# Fitting a nanobody to the strands and loops of a DUF2262 protein

How can a binder cover a surface that mixes oily side chains with acids and exposed backbone? Burying nonpolar groups is usually favorable, but burying polar ones costs them their water unless the binder supplies new partners. The target here, a DUF2262 domain-containing protein from Betaproteobacteria, poses that problem across a patch of strands and loops.

Target sequence: MFDFLRQRRFEDSELGQFTRVRTMWFPVKTQDCLCVSMEGGKEQPSSEVVEVARRLLREPNHLVQAAESFVRSHDGAQEFIAGHGELVCDGFTVYESGKFSVEFSLTGWADAMITVPFEGSEPCAVSLGD

Starting nanobody: QVQLVETGGGLVQAGGSLRLSCAASGNIVIIYWMGWFRQAPGKQRELVAAITSSGRTIYADSVKGRFTISRDNTKGSVYLQMNSLKPEDTAVYYCAARLVTLDVLKKAYWGRGTQVTVSS

All structures and outcomes below come from prediction, and none from experiment. Residues are numbered sequentially along each chain, without an antibody numbering scheme. Mutations are always in the nanobody, whose binding loops are CDR1, CDR2 and CDR3. Each variant is built on and compared with the reference, the best design so far.

## The three binding loops

What follows from S to E at position 54 and G to L at position 55, in CDR2, with R to L at position 98 in CDR3? Computed binding goes down. The nanobody shifts its pose, and residue 54 leaves target C33 for K29, while L55 finds no lasting partner. R98 had a salt bridge to target D90, a contact with S105 and hydrogen bonds to the backbone of A110 and A112. Leucine only rests against D90. Losing those polar bonds may matter, though the mutations cannot be judged separately.

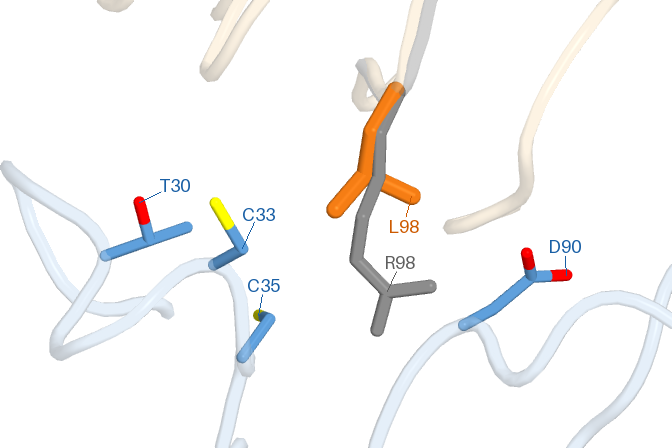
R to L at position 98 near target C35 and D90, with the old binder laid onto the new pose, the old side chain gray, the new one orange and target residues blue. Throughout, dashed lines are the polar contacts of just the one model drawn; a bond that most other predictions lack is treated as absent in the text.

How about G to M at position 26 and Y to R at position 32, in CDR1, plus L to R at position 102 in CDR3? This variant is predicted to bind far worse. No reliable pose emerges, so only the old contacts offer clues. G26 had no regular partner, L102 lay against target Q7, and Y32 covered target C35 and D90. Arginine could in principle pair with that acid, but may replace a flat ring poorly.

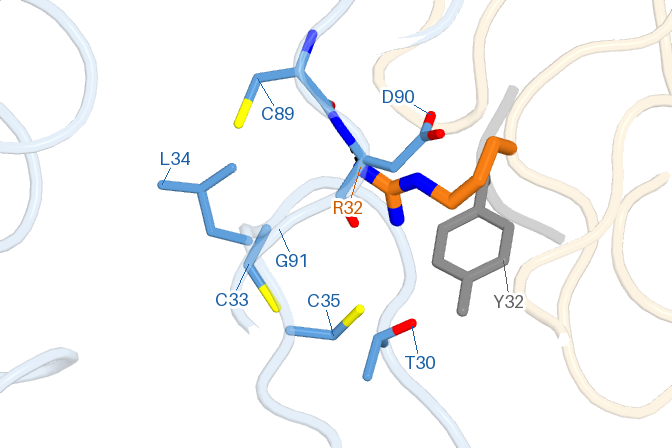
Y to R at position 32, with target C33, C35 and D90.

Suppose Y to R at position 32 comes instead with T to I at position 101 and L to R at position 105, both in CDR3? Computed binding again drops steeply, and the placement is uncertain. T101 only grazed target V21, but L105 sat against V21, R22 and F26, where a positive charge seems ill suited. The mutation shared with the previous variant is a suspect, though it is never tested alone.

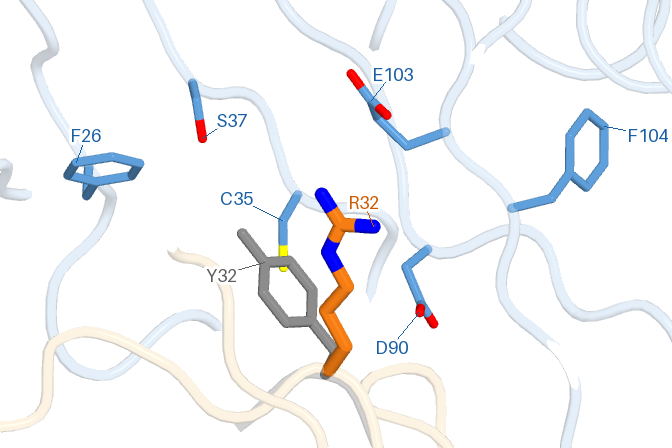
Y to R at position 32, with target C35, S37 and D90.

What do V to A at position 29 and I to Q at position 30, in CDR1, do alongside R to E at position 98? The result is expected to be a much weaker binder, with no dependable pose. V29 covered target T19 and F26, and I30 met target P27, T30 and C35. The replacements offer less nonpolar surface, and E98 would bring a negative charge toward target D90. Either effect could contribute.

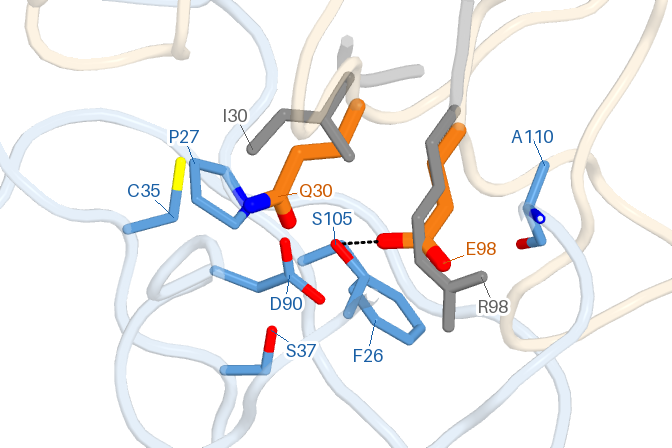
R to E at position 98 and I to Q at position 30, with target P27, C35, D90 and S105.

## CDR2 and the CDR3 contact surface

Where do S to Y at position 54, L to F at position 105 and A to Y at position 108, in CDR3, lead? Computed binding goes up, and this variant becomes the reference. Serine touched only target C33, whereas Y54 also reaches L34 and hydrogen bonds to the backbone of C89. F105 adds target M24 to leucine's contacts. A108 lay against target A110 and bonded through its backbone to D111; Y108 gives up that bond, spreads over T107, W109 and A110, and bonds to the T107 backbone. Any of the rings might be responsible.

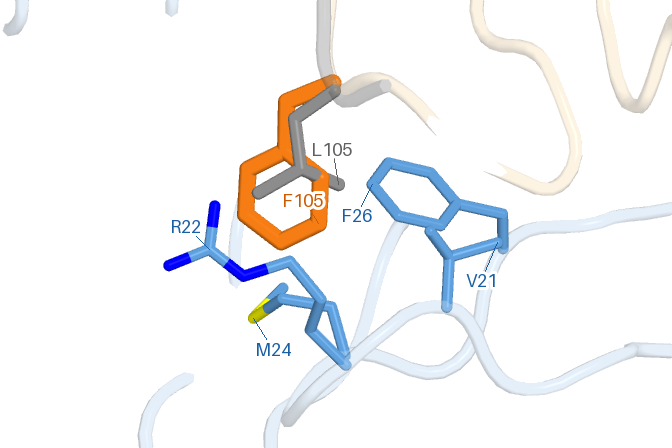
L to F at position 105, with target V21, R22, M24 and F26.

What is the effect of I to S at position 30 with R to K at position 98? Predicted binding hardly moves, so the reference stays. Residue 30 trades contact with target C35 for a hydrogen bond to the P27 backbone. K98 hydrogen bonds to target S105 but lacks arginine's links to D90 and A110. Gains and losses may roughly cancel.

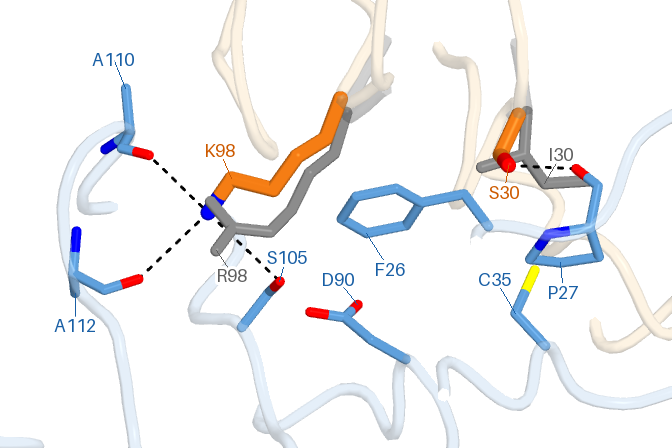
R to K at position 98 and I to S at position 30, with target P27, C35, D90 and S105.

And F to L at position 105 with Y to A at position 108? The variant is predicted to bind better and takes over as the reference. L105 keeps only target R22, while A108 recovers its backbone bond to target D111. Elsewhere, binder W33 gains target A110 and binder Y54 gains target C89. Both mutations restore starting residues, so tyrosine at 54 alone accounts for the predicted gain over the start. The other two rings, taken together, were a burden despite touching more of the target.

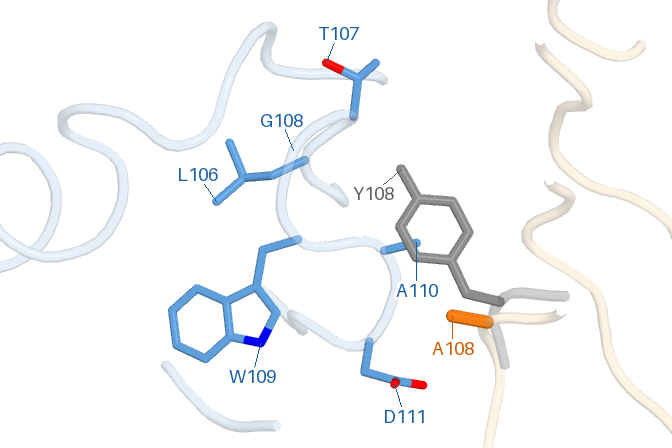
Y to A at position 108, with target T107, W109, A110 and D111.

## Around the target's D90 and A110

What happens with R to S at position 56, in CDR2, and R to Y at position 98? Computed binding falls sharply. S56 loses arginine's hydrogen bond to the target L87 backbone. Y98 still lies against target D90 and S105, but the salt bridge and hydrogen bonds are gone. Filling the space is probably no substitute for polar bonding, although either mutation could be at fault.

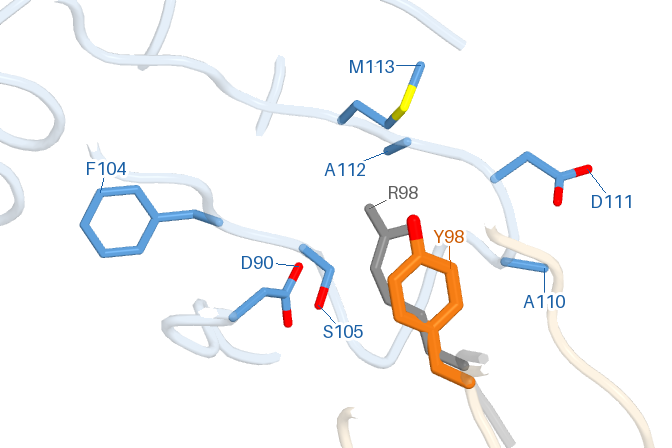
R to Y at position 98, with target D90, S105, A110 and A112.

How does the nanobody take I to V at position 30, with K to Y at position 107 and A to V at position 108 in CDR3? It is expected to be a weaker binder. The shorter V30 only skims target P27 and C35, which isoleucine covered. Y107 meets target M113 and V108 stays on target A110, but both positions lose their backbone bonds to D111, perhaps because the loop sits differently.

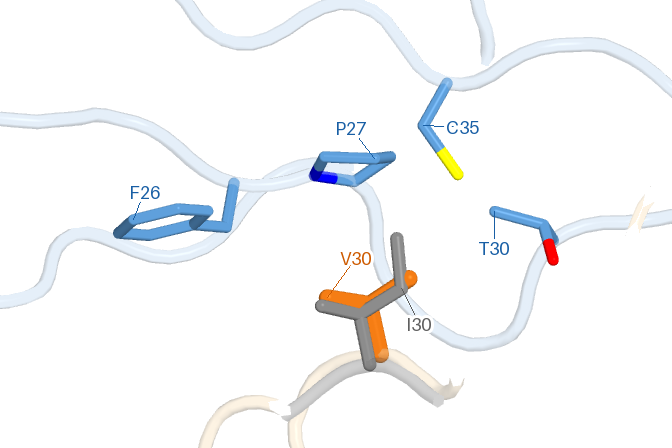
I to V at position 30, with target F26, P27, T30 and C35.

What comes of Y to N at position 54, R to K at position 98 and A to V at position 108? This combination is predicted to bind much worse. N54 retains target C33 and L34 but loses C89, including the backbone hydrogen bond. K98 keeps the salt bridge to target D90, yet drops the bond to A110, and V108 again lacks the bond to target D111. Given tyrosine's earlier benefit, its removal is a likely contributor.

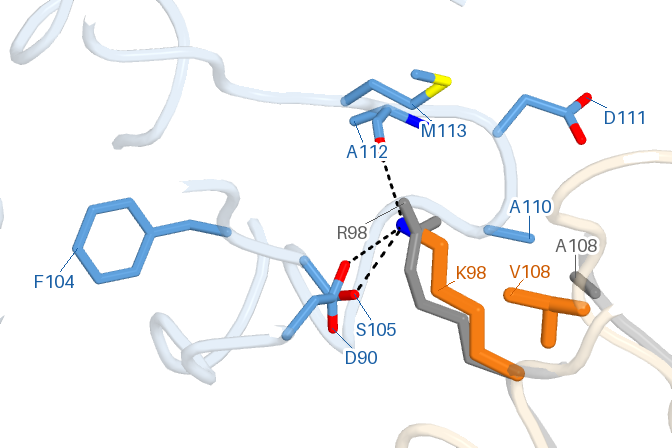
R to K at position 98 and A to V at position 108, with target D90, A110, D111 and A112.

What about V to L at position 29, Y to H at position 32 and A to I at position 108? Computed binding declines. L29 keeps target F26 but leaves T19. H32 preserves tyrosine's contacts and adds a hydrogen bond to the target D90 backbone. I108 touches target T107 and A110, its backbone bond moving from D111 to A110. Binder W33 and V100 lose target A110 and F26, respectively. These mixed changes point to no clear cause.

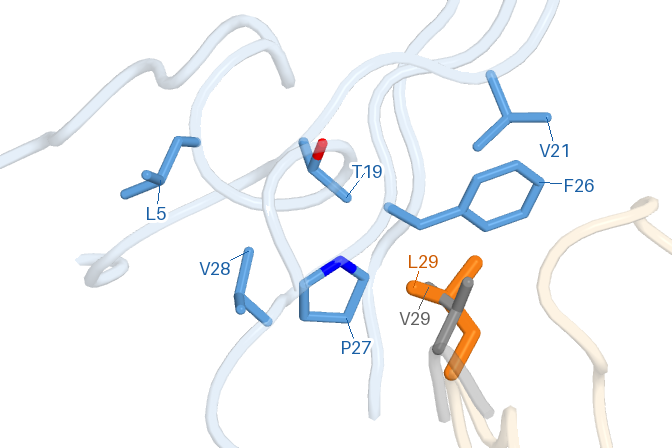
V to L at position 29, with target T19, V21 and F26.

What does R to K at position 98 do alone? Predicted binding is about the same, and arginine stays. Lysine keeps the hydrogen bonds to target S105 and the A110 and A112 backbone. It loses the salt bridge to target D90, but binder K106 forms one instead. Either long, positive donor seems to serve, which suggests that the steep drop in the earlier lysine variant owed more to its companion mutations.

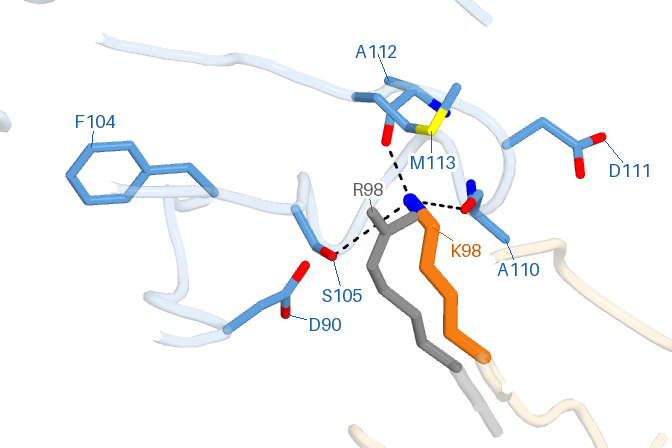
R to K at position 98, with target D90, S105, A110 and A112.

## CDR1 and CDR2 along the target's strands

What does A to Y at position 50, in CDR2, bring? The variant is expected to be a stronger binder and is the new reference. Alanine scarcely reached target T107, while tyrosine lies against both V88 and T107. It takes over contacts from binder W33 and F37, and binder R56 gains a salt bridge to target E86. The ring probably fills space that alanine left open.

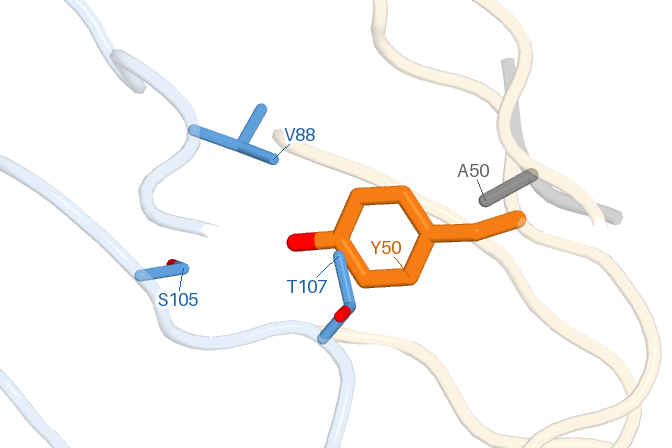
A to Y at position 50, with target V88, S105 and T107.

How do Y to Q at position 50 and Y to F at position 54 fare? Computed binding goes down a long way. Q50 only brushes target V88 and T107. F54 touches target D32, C33 and L34 but loses C89, having no hydroxyl to bond with its backbone. Both the ring at 50 and the hydroxyl at 54 plausibly matter, in unknown shares.

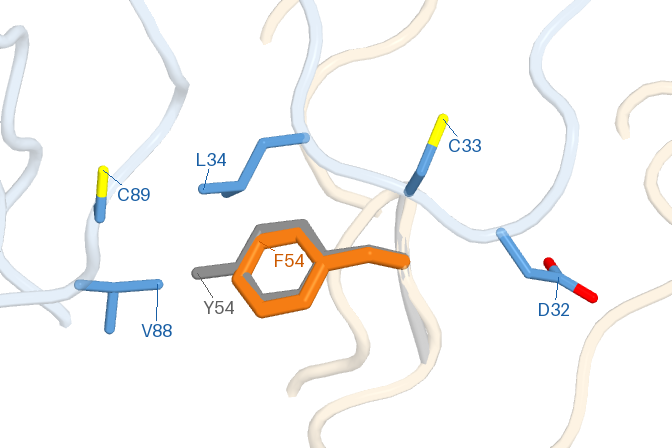
Y to F at position 54, with target D32, C33, L34 and C89.

What does Y to N at position 32 do? The nanobody is predicted to bind far worse. In the reference, Y32 covers target C35 and D90 and hydrogen bonds to S37. N32 holds no lasting contact, and binder I30 loses target C35 too. This lone mutation suggests that a small polar side chain cannot span the gap or support its neighbor.

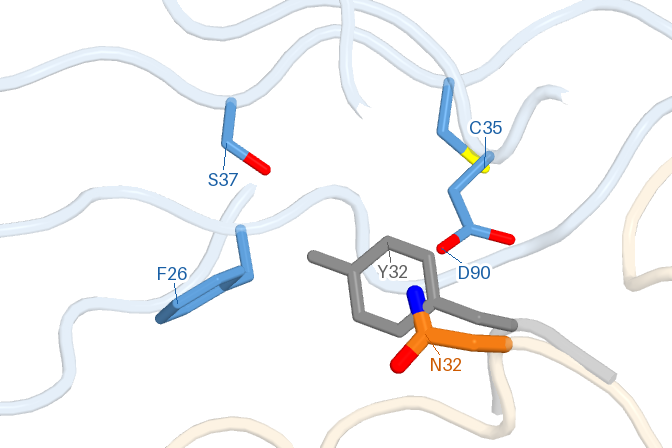
Y to N at position 32, with target F26, C35, S37 and D90.

## The whole interface

The best design carries A to Y at position 50 and S to Y at position 54. It is predicted to bind far better than the start, with a confidently modelled interface.

Final nanobody: QVQLVETGGGLVQAGGSLRLSCAASGNIVIIYWMGWFRQAPGKQRELVAYITSYGRTIYADSVKGRFTISRDNTKGSVYLQMNSLKPEDTAVYYCAARLVTLDVLKKAYWGRGTQVTVSS

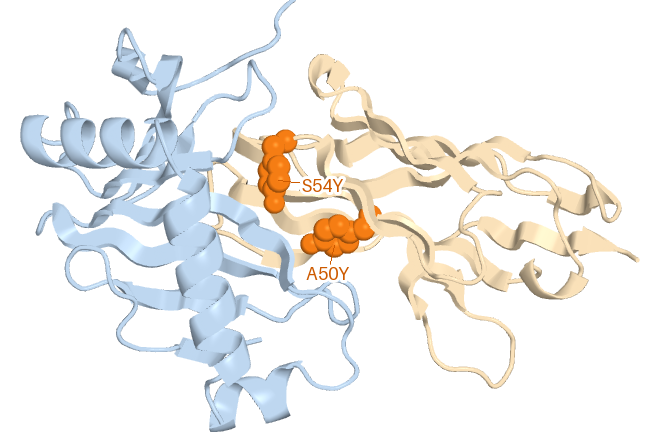
The final complex, with the target pale blue, the binder pale orange and side chains that differ from the start as orange spheres.

The predictions favor tyrosine at three binder positions, each supported by a single-residue comparison. Y32 spans target C35, S37 and D90, Y50 covers V88 and T107, and Y54 lies along C33 and L34 while bonding to the C89 backbone. At binder position 98 they favor arginine or lysine, donating hydrogen bonds to target S105 and the backbone around A110 to A112.

On less direct evidence, they favor keeping nonpolar binder residues at 29, 100 and 105 against the target's T19, V21 and F26 patch, R56 near target E86, and a small alanine at 108 beside target A110. The changes to avoid are shrinking or charging position 32, removing the positive charge at 98, and adding bulk at 108, though only the shrinking is tested in isolation.